Scientist: A lone phenylalanine lies among the strands and loops of this site. The target is a cupin domain-containing protein from Salinicoccus, possibly just one domain of it: MKIYSFKKSEGEKISDFNSNFSLSKILRTKEMAQIGCFYLEENGVIGSHEASVPQILLVVSGEGSVQSSTTERVPIETGDAVFWEKGEEYETFSATGMTAIVIESPEIEPDEYMSLKRNI

The starting nanobody, numbered sequentially along its chain, is: QVQLVESGGGLVQSGDSLRLSCTASGRTFEIPLMGWYRQAPGKRRELVADIDVAGRTTYADSVKGRFTISRDNTKDTVYLQMNSLKPEDTAVYYCNAKGWFGRGDYWGKGTQVTVSS

In silico complex, binder last:
Amino acid sequence: MKIYSFKKSEGEKISDFNSNFSLSKILRTKEMAQIGCFYLEENGVIGSHEASVPQILLVVSGEGSVQSSTTERVPIETGDAVFWEKGEEYETFSATGMTAIVIESPEIEPDEYMSLKRNI
Amino acid sequence: QVQLVESGGGLVQSGDSLRLSCTASGRTFEIPLMGWYRQAPGKRRELVADIDVAGRTTYADSVKGRFTISRDNTKDTVYLQMNSLKPEDTAVYYCNAKGWFGRGDYWGKGTQVTVSS
């Protein structure tokens, strides 16, 4: 399990075309991908299961925690990205609620754009 | 729902080949990963090989170089070509399919493969 950052602090300020925003690049897909948005309410859980293909969970709002079968529970917050390889077993929990975008694909290379925060 | 139907098992001699096939039906666009597991009497079920929707494969060490998995996404079918069969390959072979986002874990009824010395 690896944790990356796509927070505003990792981003680049963009002024092209009289713009005023920050861009934090996340990933580029090379294979078919399925993208879902997960809404965890208070005490919400994504139950423990094995990743069938590589997947990345992007926290876009709120906070929570993740745990693999071999690790302690790790806090995650808005702007964190959690990456699991095929075959990793994991659980996600949020006491206060969290919204996450999950991308699953046969090939995900988060190191291309994002800085590694933790390798667990 | 996804249903898996296996075929191709049987009794063969050491050194022979067999080809297993497994056809998925139902909501098959939900299946990023298909594969084969086997279980010999008194042993745990083990992964033999799997293949994802992009054609990436994983093999158990015991079958590398002898077995080849392939997938026809237009027919929702996975094949296992088993060459140079050994008595140790004797098992019930199960087709497995795993869905996106941890949704669905589907199993066939299994097909017996018996390799005599």
């Amino acid at each position: 399990m690896k944790i990356y950052s796509f927070k505003k602090s990792e981003g680049e300020k963009i002024s092209d075309f009289n713009s005023n925003f920050s861009l934090s690049k996340i990933l580029r897909t090379k294979e078919m991908a399925q993208i879902g948005c997960f809404y965890l309410e208070e005490n919400g859980v994504i139950g423990s299961h094995e990743a069938s293909v590589p997947q990345i969970l992007l926290v876009v709002s709120g906070e929570g925690s993740v745990q693999s079968s071999t690790t302690e529970r790790v806090p995650i917050e808005t702007g964190d990205a959690v990456f699991w390889e095929k075959g990793e077993e994991y659980e996600t929990f949020s006491a206060t609620g969290m919204t996450a975008i999950v991308i699953e694909s046969p090939e995900i290379e988060p190191d291309e754009y994002m800085s590694l925060k933790r390798n667990i | 729902q996804v249903q898996l139907v296996e075929s191709g098992g049987g009794l063969v001699q050491s050194g022979d080949s067999l080809r297993l096939s497994c056809t998925a039906s139902g909501r098959t666009f939900e299946i990023p990963l298909m594969g084969w597991y086997r279980q010999a009497p008194g042993k745990r079920r083990e992964l033999v090989a799997d293949i994802d929707v992009a054609g990436r494969t994983t093999y158990a060490d015991s079958v590398k170089g002898r077995f080849t998995i392939s997938r026809d996404n237009t027919k929702d079918t996975v094949y296992l070509q088993m060459n140079s069969l050994k008595p140790e390959d004797t098992a019930v072979y199960y087709c497995n399919a795993k869905g996106w986002f941890g949704r669905g874990d589907y199993w066939g009824k299994g097909t017996q493969v018996t390799v005599s010395s």

How does it sit?

Colleague: All structures and outcomes here are computed, not measured. The nanobody's F101, in CDR3, rests against that phenylalanine, the target's F38. CDR2 forms salt bridges to the target's E31, K86 and E107, while CDR1 meets its S52 and K86.

Scientist: What does the swap K98->H do in the nanobody's CDR3?

Colleague: Predicted binding is reduced. The lysine lies against the target's S52, but with the shorter, mostly neutral histidine the nanobody cannot be placed reliably, so its new contacts are unknown.

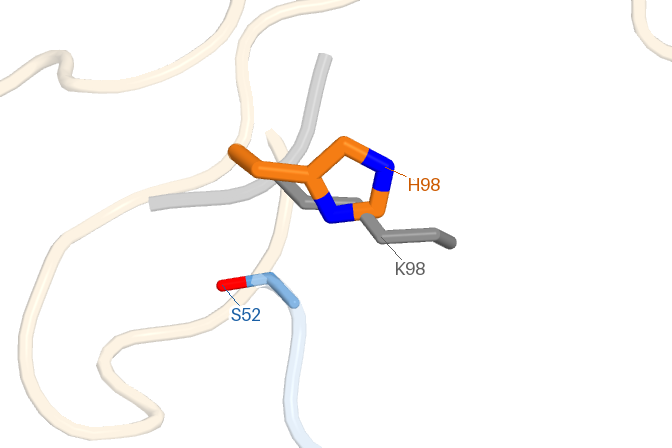
K98->H beside the target's S52, with the old side chain gray, the new one orange and target residues blue. Only one of the repeated predictions is pictured each time, with dashes for its possible hydrogen bonds; the discussion ignores those that don't recur across predictions.

Scientist: And D52->I in CDR2 with W100->Y in CDR3?

Colleague: That mutant ranks worse. The aspartate touches the target's P106, and the tryptophan lies against its Q34, V53 and E104, hydrogen bonding to Q34. The mutant's pose is uncertain, and either swap could be responsible.

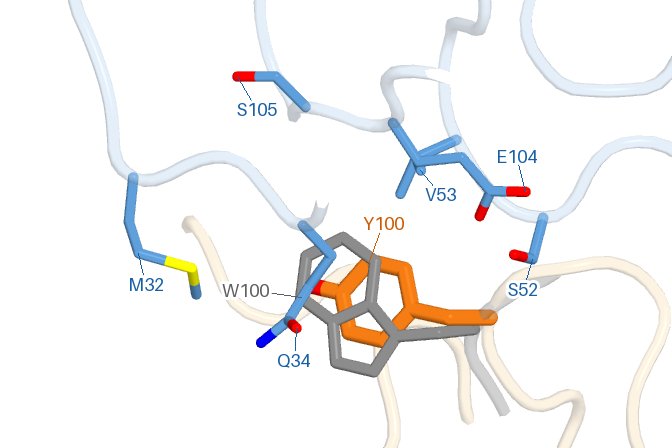
W100->Y near the target's Q34, V53 and E104.

Scientist: What about K98->I?

Colleague: It is a poorer predicted binder, with no dependable pose. A branched, nonpolar side chain may suit the target's polar S52 less than lysine does here.

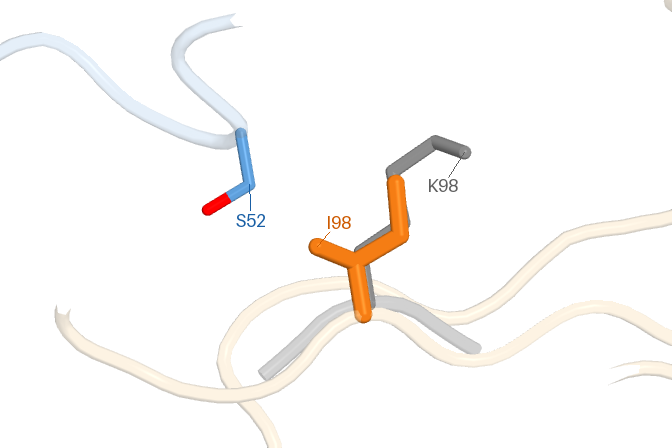
K98->I beside the target's S52.

Scientist: How about T58->S in CDR2 plus G99->A in CDR3?

Colleague: The pair is expected to make a weaker binder. The threonine hydrogen bonds to the target's K86, and the glycine's backbone to its S52. Both bonds remain chemically possible, but the new placement is too uncertain to show whether they survive.

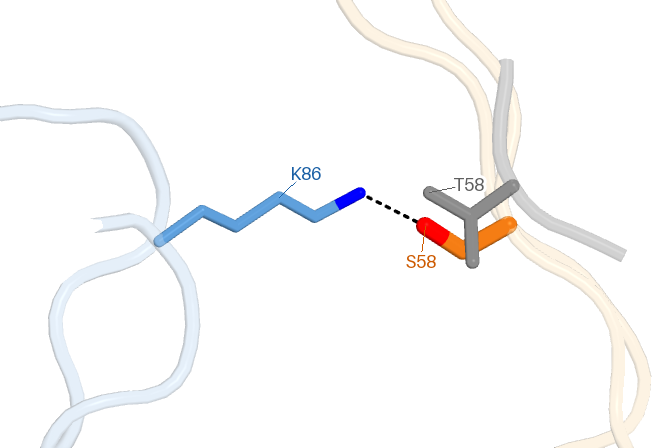
T58->S beside the target's K86.

Scientist: And G99->N with G102->P, both in CDR3?

Colleague: Predicted binding is reduced, and no clear pose emerges. Beforehand, the nanobody's G99 bonds to the target's S52, and its G102 grazes the target's H49 and E104. Replacing both glycines may restrict the loop's shape.

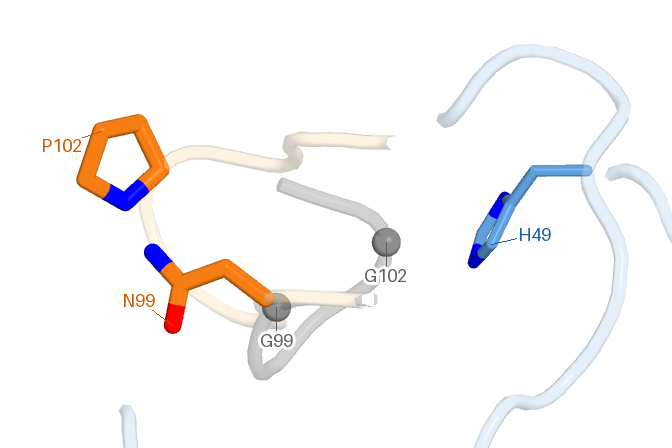
G99->N and G102->P, laid onto the earlier design's pose, near the target's H49.

Scientist: What happens with L33->I in CDR1?

Colleague: It ranks worse. The leucine nestles against the target's S52 and K86. Branching nearer the backbone could spoil that fit, though the mutant has no trustworthy pose to confirm it.

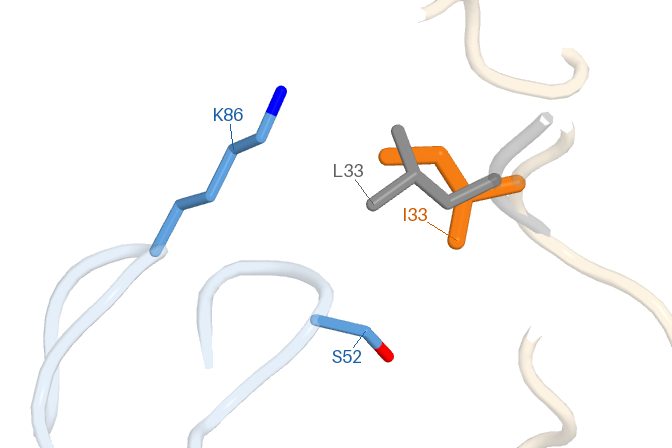
L33->I beside the target's S52 and K86.

Scientist: And V53->P in CDR2?

Colleague: That gives a poorer predicted binder with an unresolved placement. The valine makes a nonpolar contact with the target's M32, which proline might disturb by constraining the backbone.

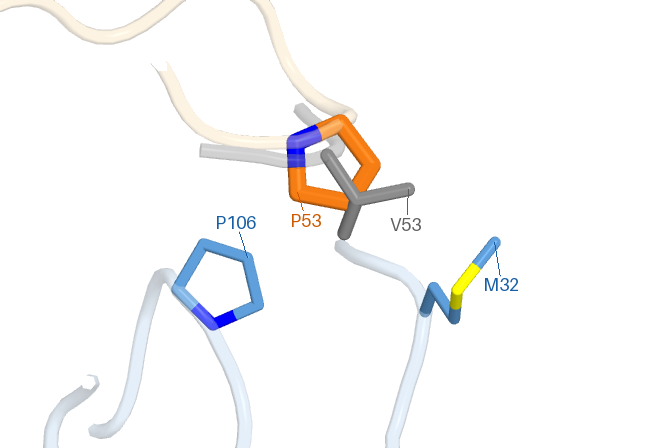
V53->P near the target's M32 and P106.

Scientist: What about P32->M in CDR1 with R56->H in CDR2?

Colleague: Predicted binding is improved, making this the best design so far. The proline only skims the target's S52 and V53, whereas the long, flexible methionine reaches its M32, Q34, E104 and P106. Histidine gives up arginine's salt bridges to the target's E31 and E107, but still lies against P106 and E107 and hydrogen bonds to the latter.

Elsewhere, the nanobody's E30 gains a backbone bond to the target's Q34, while its G99 loses the one to S52. The methionine's broader fit may be the advantage, but neither swap is tested alone.

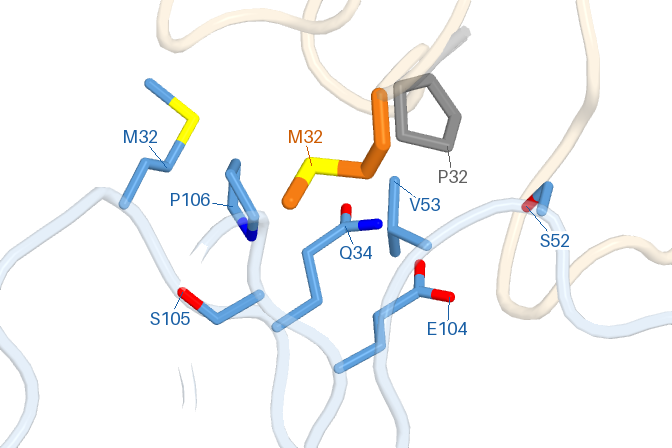
P32->M among the target's M32, Q34, E104 and P106.

Scientist: From there, what do M32->L and W100->Y do?

Colleague: The mutant ranks far worse and lacks a credible pose. It replaces both that wide-reaching methionine and the tryptophan, which now lies against the target's Q34 and G36. Leucine is shorter and tyrosine smaller, so either could leave a gap.

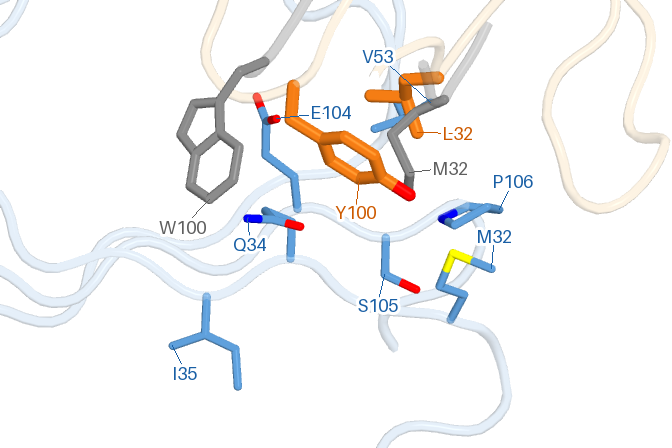
M32->L and W100->Y near the target's M32, Q34, E104 and P106.

Scientist: And F29->D in CDR1?

Colleague: It is expected to be a weaker binder. Both side chains only brush the target's Q34, so contacts don't explain it. The phenylalanine may help support its own loop.

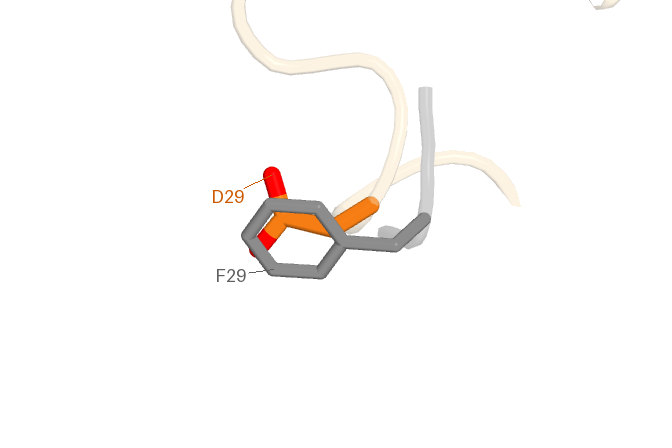
F29->D, with no target residue close enough to draw.

Scientist: How does R103->L in CDR3 fare?

Colleague: It ranks better and becomes the best design so far. Neither residue touches the target steadily, so the effect is probably indirect. The nanobody's V53 regains a contact with the target's M32, while its E30 and F101 lose theirs with Q34.

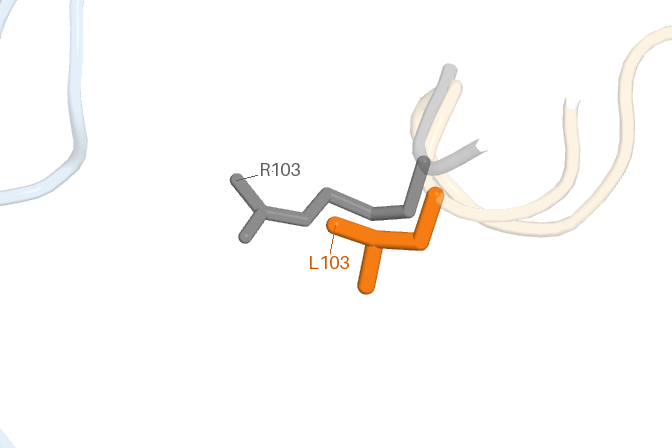
R103->L, with no target residue near enough to show.

Scientist: What does K98->H do in this design?

Colleague: Predicted binding is essentially unchanged, so the lysine stays. Histidine keeps the contact with the target's S52 and adds a hydrogen bond, without evident benefit. The same swap ranks worse in the starting design, so its cost depends on the surrounding sequence.

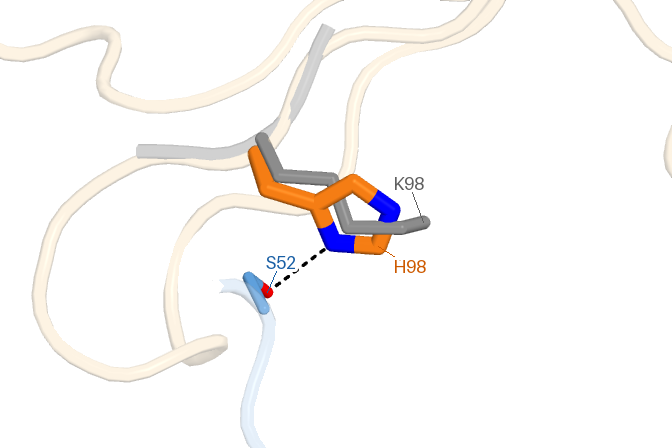
K98->H next to the target's S52.

Scientist: And M32->P with H56->R, restoring those starting residues?

Colleague: Predicted binding is greatly reduced, with no convincing pose. The mutant gives up methionine's spread across the target's M32, Q34, V53, E104 and P106, along with histidine's hydrogen bond to its E107. That supports the pair, without separating their contributions.

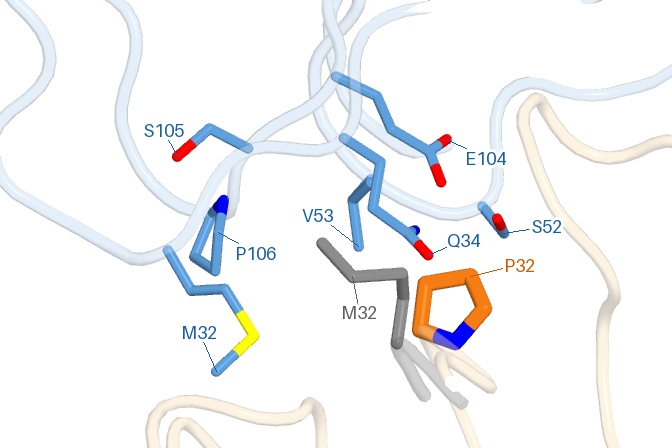
M32->P among the target's M32, Q34, V53, E104 and P106.

Scientist: What about G99->T?

Colleague: This is a better predicted binder, and the new best design so far. Glycine grazes the target's E104, and threonine just brushes its Q34 and E104. The nanobody's L33 loses contact with the target's K86, and its K98 with S52, so contacts don't explain the gain. Threonine might steady the loop here; alanine and asparagine appear only alongside other swaps in the starting design, so they aren't a fair comparison.

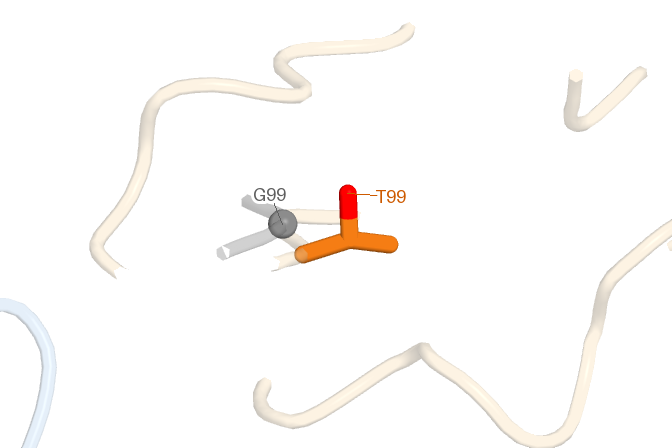
G99->T, with no target residue within drawing range.

Scientist: And G102->N?

Colleague: It ranks far worse. Glycine skims the target's S52, while asparagine hydrogen bonds to S52 and to the backbone of its E50. However, the nanobody's F101 loses the target's I35 and G36 as it picks up Q55, and the methionines at position 32 of each chain part. The new bonds seem to come at the expense of nonpolar fit.

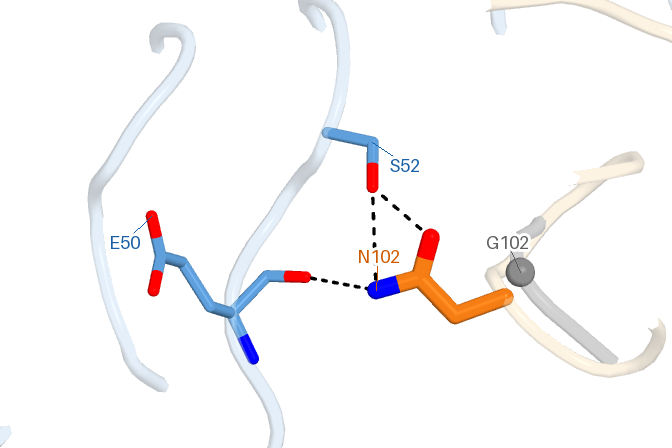
G102->N beside the target's E50 and S52.

Scientist: What does W100->S do?

Colleague: A much weaker binder is expected. Tryptophan rests against the target's Q34, whereas little serine scarcely reaches its Q34 and E104. The nanobody's E30 and L33 gain contacts, but its M32 and H56 both lose the target's P106, and its F101 loses the target's I103. The large ring may help seat its neighbors.

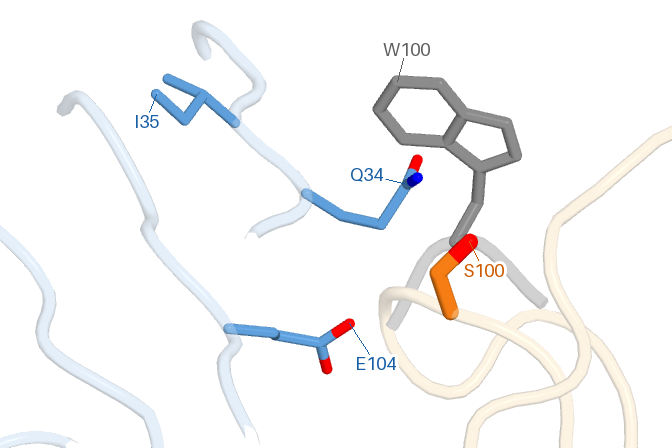
W100->S near the target's Q34, I35 and E104.

Scientist: Which design comes out best overall?

Colleague: The one carrying P32->M, R56->H, R103->L and G99->T. It ranks far better than the start, though confidence in its modelled interface is only moderate. Its sequence is: QVQLVESGGGLVQSGDSLRLSCTASGRTFEIMLMGWYRQAPGKRRELVADIDVAGHTTYADSVKGRFTISRDNTKDTVYLQMNSLKPEDTAVYYCNAKTWFGLGDYWGKGTQVTVSS

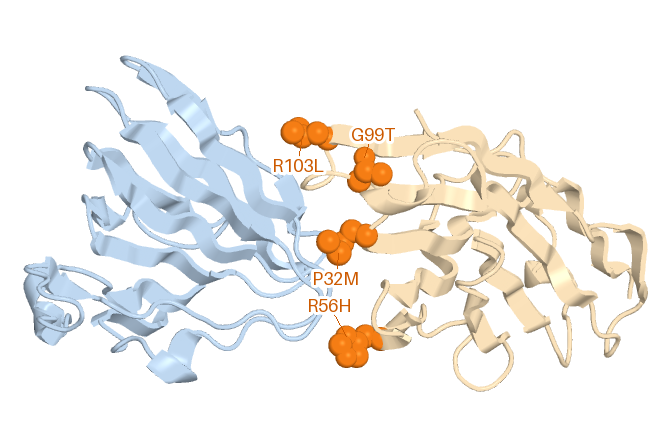
The final complex, with the target pale blue, the nanobody pale orange and side chains that differ from the start as orange spheres.

Scientist: So what does this target want from a binder?

Colleague: The predictions favor large, mostly nonpolar side chains over its strands and adjoining loops. The nanobody's F101, never swapped, covers the target's I35, G36, F38 and V102 through E104. Tryptophan at nanobody position 100 lies against the target's Q34, and methionine at 32, paired with histidine at 56, spans the patch from the target's M32 to P106.

Around them, the nanobody's H56 hydrogen bonds to the target's E107, and its D50 and T58 hold the target's K86. The predictions also favor keeping the nanobody's F29, L33, V53 and G102, with threonine at 99 and leucine at 103. They argue against shrinking the tryptophan, restoring proline and arginine at 32 and 56 together, or gaining hydrogen bonds at the cost of the central nonpolar contacts.